Designing a minibinder against a bifunctional adenosylcobalamin biosynthesis protein

The target is the bifunctional adenosylcobalamin biosynthesis protein of Paracoccus sphaerophysae, possibly a single domain of it.

Target sequence: MAKSILVTGGARSGKSLLAEQLTLQFGQPAIYVATAQAGDAEMAARITDHRSRRGDGWTTVETPLALVQTLRDTDDGSPRLVDCLTLWLSNLMLAGADWGGEAADLAASLPALQGPVVLVTNEVGAGIVPANALARDFRDAAGVVNQRIAAACDEVWLSVAGCPMRIKPQ

Starting binder: SYESILFRILEELLKEKGLTFEDIENMDDDELDDFFDDLQKAIDEKVKKEPDTISDKDKEKMAKLDKFQLVIIIFMYALLNSR

This is the structural model for those sequences.
């Protein structure tokens, strides 16, 4: 059974670089599973993408909604980097999807995958969303998703100021 | 796309109000509620003024947006611009 790793941290914490490094330790080619979709030139310009850092040895798949199916469809032994669960949740909510059911399906699917999976998320309450009553429901849902996926992953890593720490297992 | 249209509307509204994204983070509940009313109004006006630039599917999604979904859109904007 392949290893699953969750990587979390705040904005500009170094979590993306850490996740890339952990993914490549499993081998190449690696698959970058983007939950952001560059559907036009304007959206492409808004999406910050470190493709130059990723370089050769990566392919990219865009999947704003169907993450579990994409992981199954790409399960050829290649390591996958999912970037990110927080935006995936946002996509699901805007589409009116059953985000709780989707998170449960992802968590249940991770142990059955053949290839490694590294998933990126954000620390909830990192100060990038208004701290008001309307924002709390989103932050609570993000917390639920993060906890559910963390429980299903073999490892959880925290990145702070570019300093990685494995918090599961300790 | 649907998200790029909404992000553009958000940016235009902030510019019209002389606000930055950080100003949104500091709004109290009443100020934010007023901001969301204005954002909903700006979305409706964009659909009316430029109907041919927005797909029928996207118009339907935009007509159904509530304030919780506008919170999600603002959060998506922050995530994409802070990466």
């Amino acid at each position: 059974m392949a290893k699953s790793i969750l990587v979390t941290g705040g904005a500009r914490s170094g979590k993306s670089l850490l996740a890339e490094q952990l993914t490549l330790q499993f081998g190449q080619p690696a698959i970058y599973v983007a939950t952001a979709q560059a559907g036009d030139a304007e959206m492409a310009a808004r999406i910050t993408d470190h493709r130059s850092r990723r370089g050769d040895g990566w392919t990219t798949v865009e999947t704003p909604l169907a993450l579990v199916q994409t992981l199954r469809d790409t399960d050829d032994g290649s390591p996958r980097l999912v970037d990110c669960l927080t935006l995936w949740l946002s996509n699901l909510m805007l589409a009116g999807a059953d985000w709780g059911g989707e998170a449960a399906d992802l968590a249940a699917s991770l142990p059955a995958l053949q290839g490694p999976v590294v998933l990126v998320t954000n620390e909830v309450g990192a100060g990038i969303v208004p701290a008001n009553a309307l924002a709390r429901d989103f932050r609570d849902a993000a917390g639920v998703v993060n906890q559910r996926i963390a429980a299903a992953c073999d490892e959880v890593w925290l990145s702070v100021a570019g300093c990685p720490m494995r918090i599961k297992p300790q | 796309s649907y998200e790029s249209i909404l992000f553009r509307i958000l940016e235009e509204l902030l510019k019209e109000k002389g606000l930055t994204f950080e100003d949104i983070e500091n709004m109290d509940d009443d100020e934010l509620d007023d901001f969301f009313d204005d954002l909903q109004k700006a979305i409706d006006e964009k659909v009316k003024k430029e109907p041919d630039t927005i797909s029928d599917k996207d118009k339907e999604k935009m007509a159904k947006l509530d304030k919780f979904q506008l919170v999600i859109i603002i959060f998506m904007y922050a995530l994409l611009n802070s990466r």

Every structure and binding outcome here is a prediction from a modeled interface, not a measurement.

The first mutant combines E25H and L79A. Binder E25 grazes the target's G127 to A131, while L79 rests against target T86 and L87. Is predicted binding better or worse than for the starting design, our parent?

Prediction: Worse, so the parent stays. H25 makes a backbone hydrogen bond with target A131, but A79 keeps only L87. The smaller side chain may leave a gap, though either substitution could be responsible.

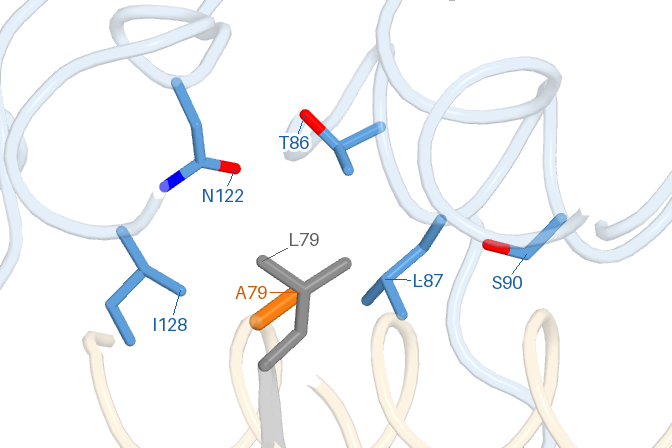
L79A near target T86 and L87, with the old side chain gray, the new one orange and target residues blue. In every panel, a dashed line is a polar contact in that particular model; the text counts only contacts that most of the models share.

Now take M76K with L79E, both in binder helix 5. M76 lies against target L87, S90 and L94, and L79 against T86 and L87. Does the pair strengthen the modeled hold?

Prediction: Yes, and this mutant becomes the parent. K76 hydrogen bonds to target N91, E79 touches C84, and both retain L87. The backbone of binder I24, E25 and M27 also gains hydrogen bonds to target A131 and N132. Long side chains with charged tips plausibly suit this partly polar surface, but neither can be credited alone.

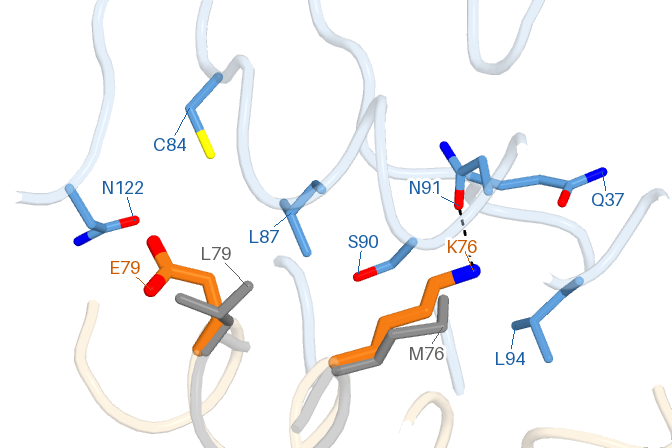
M76K and L79E beside target C84, L87 and N91.

Binder I72, in helix 5, sits against target S90, M93 and L94. Rank I72F against the parent: which is expected to bind more strongly?

Prediction: The parent, by a wide margin. F72 reaches target M93, L94 and F138 and makes a backbone hydrogen bond to S90, but binder F68 loses M93, D137 and F138. The ring probably crowds its neighbor out of a site that isoleucine already fills.

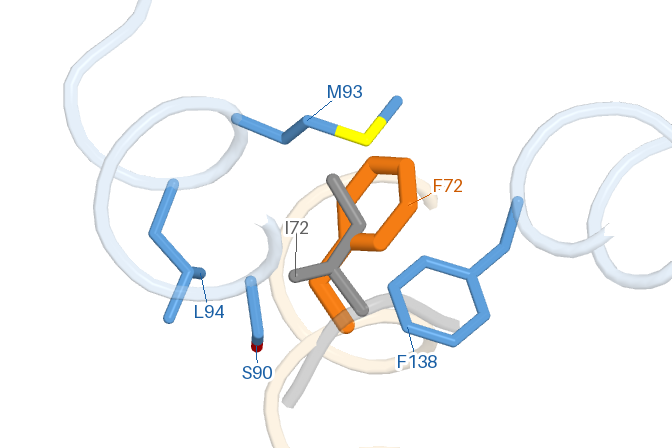
I72F among target S90, M93, L94 and F138.

In binder helix 3, D29 touches target N132 and hydrogen bonds to the backbone of A133. Does D29I leave predicted binding better or worse?

Prediction: Worse, and it is dropped. I29 finds no lasting contact, and binder I24, E25 and M27 lose their hydrogen bonds to target A131 and N132. Aspartate likely anchors this whole stretch through a bond that isoleucine's side chain cannot make.

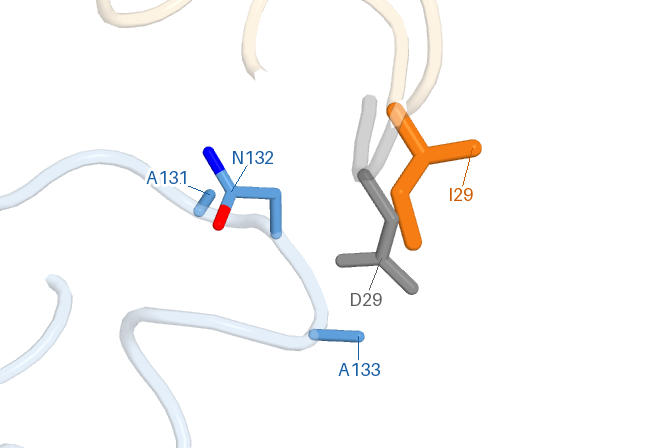
D29I beside target A131, N132 and A133.

Binder F68, in helix 5, covers target M93, L134, D137 and F138. Does F68M tighten the computed grip?

Prediction: No, binding stays roughly where it was, and F68 is retained. M68 gives up target M93 but keeps the rest, suggesting that a flexible hydrophobic side chain can do most of the ring's work.

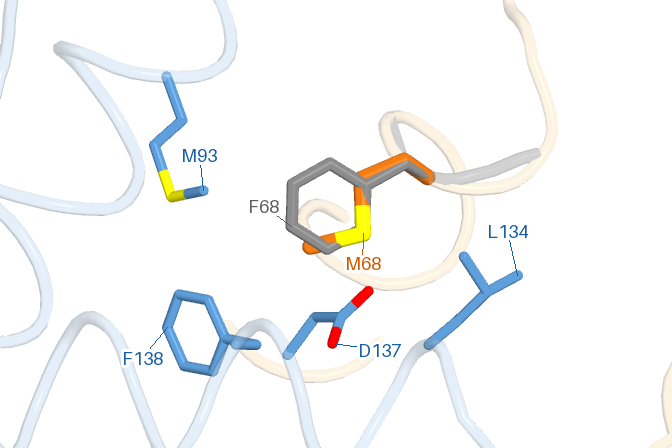
F68M with target M93, L134, D137 and F138.

F36, in binder helix 3, only brushes target L134. Which should bind more strongly in the model, F36N or the parent?

Prediction: Neither; they look equivalent, so the parent stands. N36 has no steady partner, but there was little contact to lose. Binder S1, S4 and R8 also lose polar links to target D40 and E42, at no evident net cost.

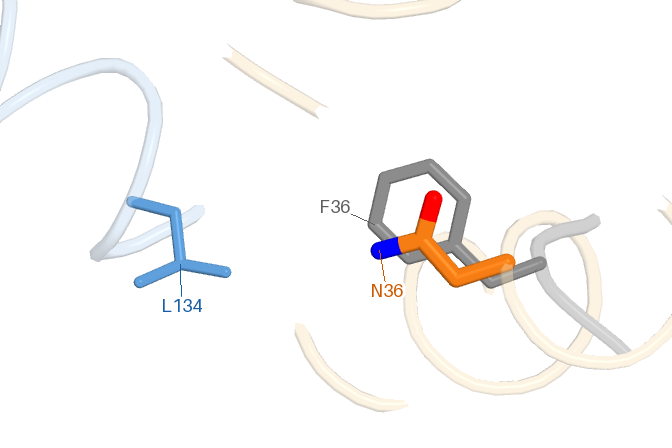
F36N near target L134.

Consider F7E together with F75V. Binder F7, in helix 1, leans on target M43 and R46, and F75, in helix 5, on A135 and F138. Better or worse for predicted binding?

Prediction: Worse, and both are discarded. E7 forms a salt bridge with target R46 but sits near the like charges of D40 and E42. V75 touches V129 and F138 and loses A135. Repulsion, lost bulk or both could explain the decline.

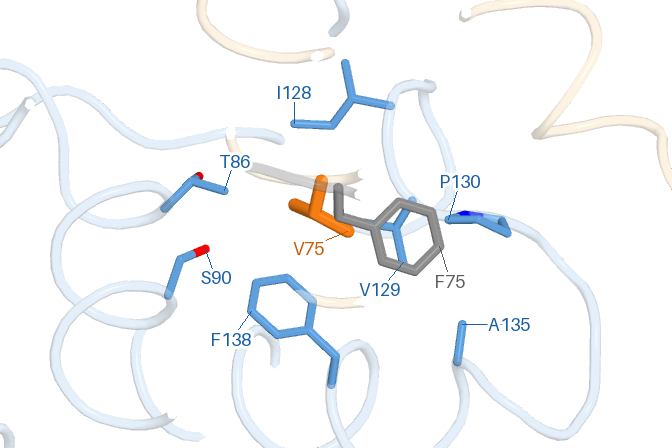
F75V with surrounding target residues, including V129, A135 and F138.

Binder E3, in helix 1, makes only glancing contact with target M43 and L94. Does E3D strengthen modeled binding?

Prediction: No, binding gets weaker, and E3 stays. D3 still skims target M43, while binder Y77 loses target R46 and binder E11 comes close to the like-charged target E42. These small shifts do not clearly explain the result.

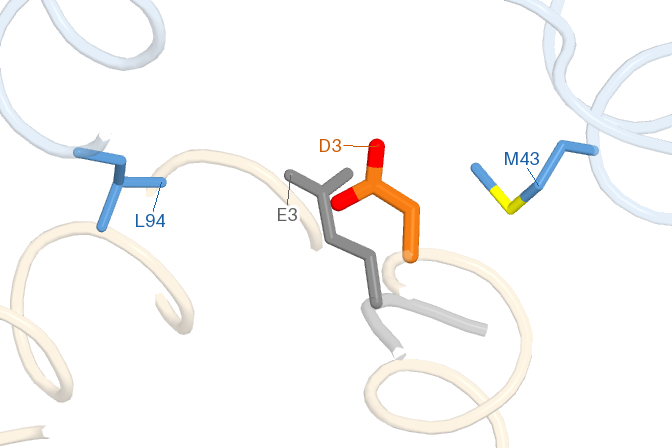
E3D near target M43 and L94.

Next come K67L and E79P, both in binder helix 5. K67 scarcely meets target L134, and E79 lies against C84 and L87. How does this mutant rank against the parent in predicted binding?

Prediction: The parent is far stronger and is kept. The mutant cannot be placed reliably on the target, so there are no new contacts to read. Proline lacks the backbone NH that a helix needs and may distort helix 5, although K67L could contribute.

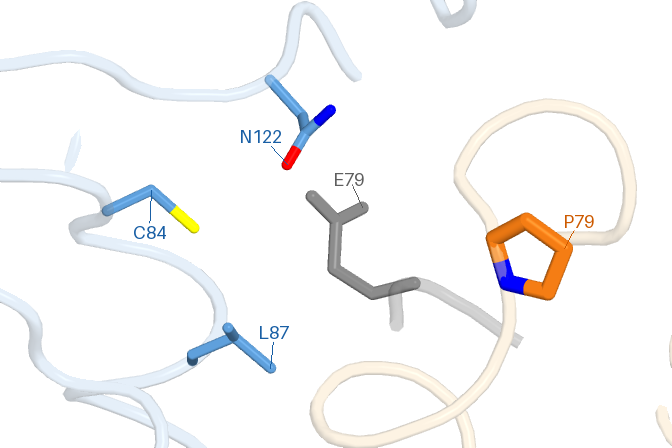
E79P near target C84, L87 and N122, with the mutant laid onto the parent's pose.

The binder's terminal R83 forms a salt bridge with the target's D83. Is R83E expected to bind better or worse?

Prediction: Worse, so arginine remains. E83 loses the bridge and only grazes target R12 and H50. The acidic target D83 apparently favors a positive partner.

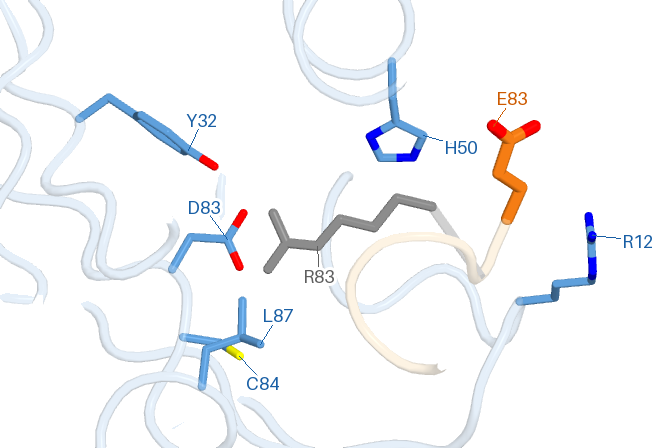
Binder R83E near target R12, H50 and D83.

Binder V71, in helix 5, contacts only target L134. Does V71Y improve the predicted hold?

Prediction: Yes, and this is the new parent. Y71 spans target L134, A135 and F138, probably covering hydrophobic surface beyond valine's reach. Elsewhere, binder F36 settles against L134, and binder K61 and Q69 gain hydrogen bonds to the backbone of target L94 and M93, respectively.

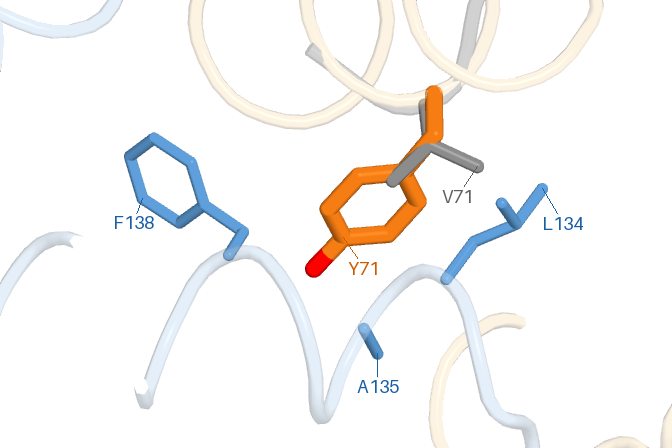
V71Y beside target L134, A135 and F138.

One helical turn along, binder F75 now touches target T86 and F138. Which does the model favor, F75W or the parent?

Prediction: The mutant appears stronger and takes over as parent. W75 keeps both contacts and adds target L87 and S90, while binder L80 regains L87. The larger ring seems to fill spare room, consistent with the poorer showing of the mutant carrying valine here.

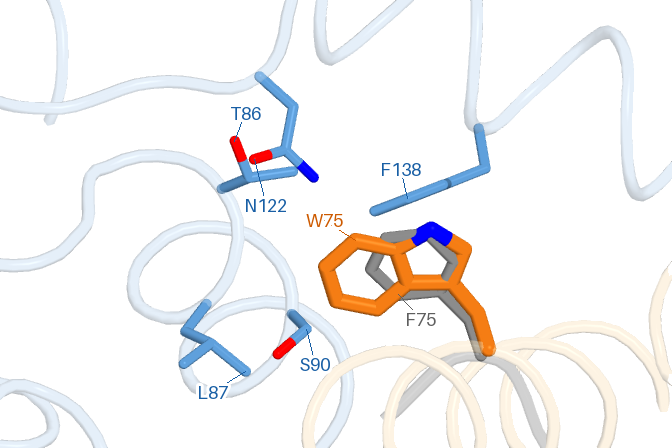
F75W among target T86, L87, S90 and F138.

Take E25Q with R83Y. Binder E25, in helix 2, touches target P130 and shares a backbone hydrogen bond with A131; binder R83 meets target H50 and pairs with target D83. Is computed binding better or worse?

Prediction: Worse, and neither is kept. Q25 preserves the backbone bond but loses P130, and Y83 keeps H50 without the salt bridge. The missing bridge is a likely cause, as with R83E, though E25Q may share the blame.

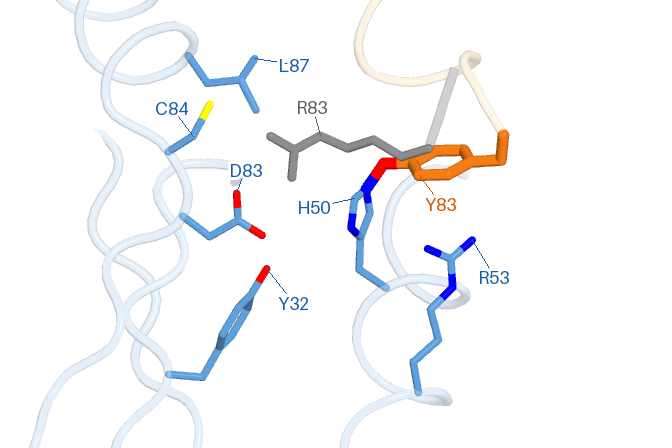
Binder R83Y near target H50 and D83.

In binder helix 1, E11 makes a salt bridge with target R46. Does E11R strengthen predicted binding?

Prediction: No, it is about unchanged, and E11 stays. R11 bridges to target D40 and E42 instead, while binder S1 and S4 lose their hydrogen bonds to D40. One set of polar contacts appears to replace another of similar value.

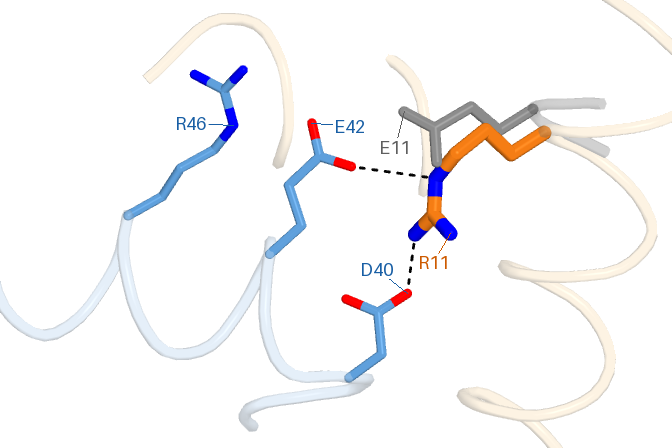
E11R near target D40, E42 and R46.

Try F68M on the parent that now carries Y71 and W75. Binder F68 still covers target M93, L134, D137 and F138. Which is expected to bind more strongly?

Prediction: Neither; they again look equivalent, and F68 is kept. M68 holds only target L134 and D137, and binder S1 and S4 let go of D40. A shorter contact list evidently need not mean weaker predicted binding.

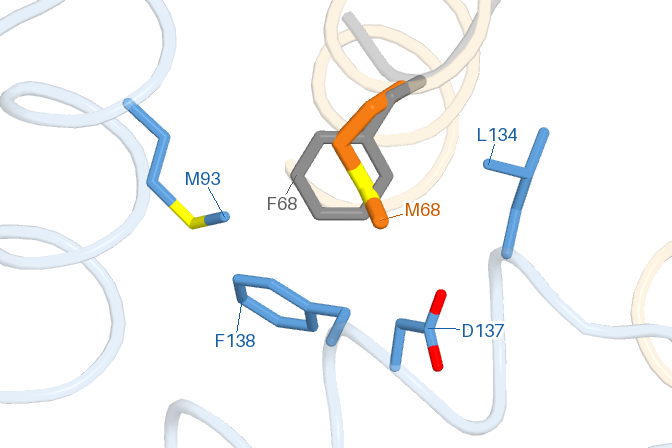
F68M in the Y71 and W75 background, with target M93, L134, D137 and F138.

The best design carries M76K, L79E, V71Y and F75W, all in helix 5. It has a confidently modeled interface and is predicted to bind far better than the starting design.

Final binder: SYESILFRILEELLKEKGLTFEDIENMDDDELDDFFDDLQKAIDEKVKKEPDTISDKDKEKMAKLDKFQLYIIIWKYAELNSR

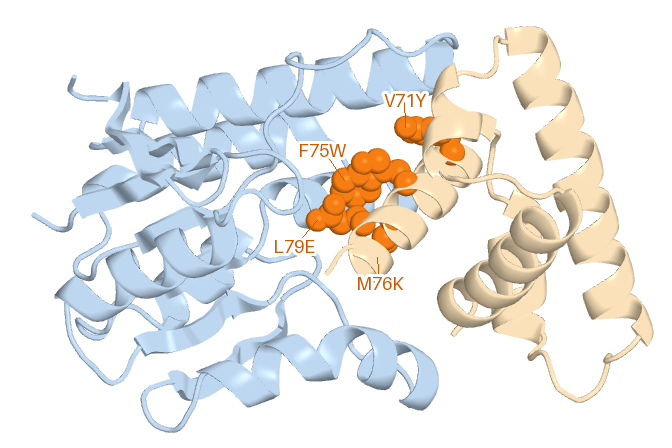
The whole final complex, with the target pale blue, the binder pale orange and side chains that differ from the start as orange spheres.

What, then, does this target want? The predictions favor broad coverage by binder helix 5 of the largely hydrophobic surface around target L87, M93, L94, L134 and F138. Large aromatics suit binder positions 71 and 75, isoleucine suits 72, and either phenylalanine or methionine serves at 68. Lysine at 76 and glutamate at 79 are favored as a pair, touching target L87 and, in the final model, hydrogen bonding to N91 and N122.

Around that core, the predictions favor binder D29, which appears to support backbone bonding to the target's A131 to A133, and binder R83 opposite the target's D83. Helix 1 rests F7 against target M43 and R46 and accepts either charge at 11, while glutamate fares better than aspartate at 3 for unclear reasons.

The predictions argue against phenylalanine at binder position 72, a hydrophobic replacement for D29, and loss of the positive charge at 83. With less certainty, since each came with a second substitution, they also discourage proline or alanine at 79, valine at 75 and glutamate at 7.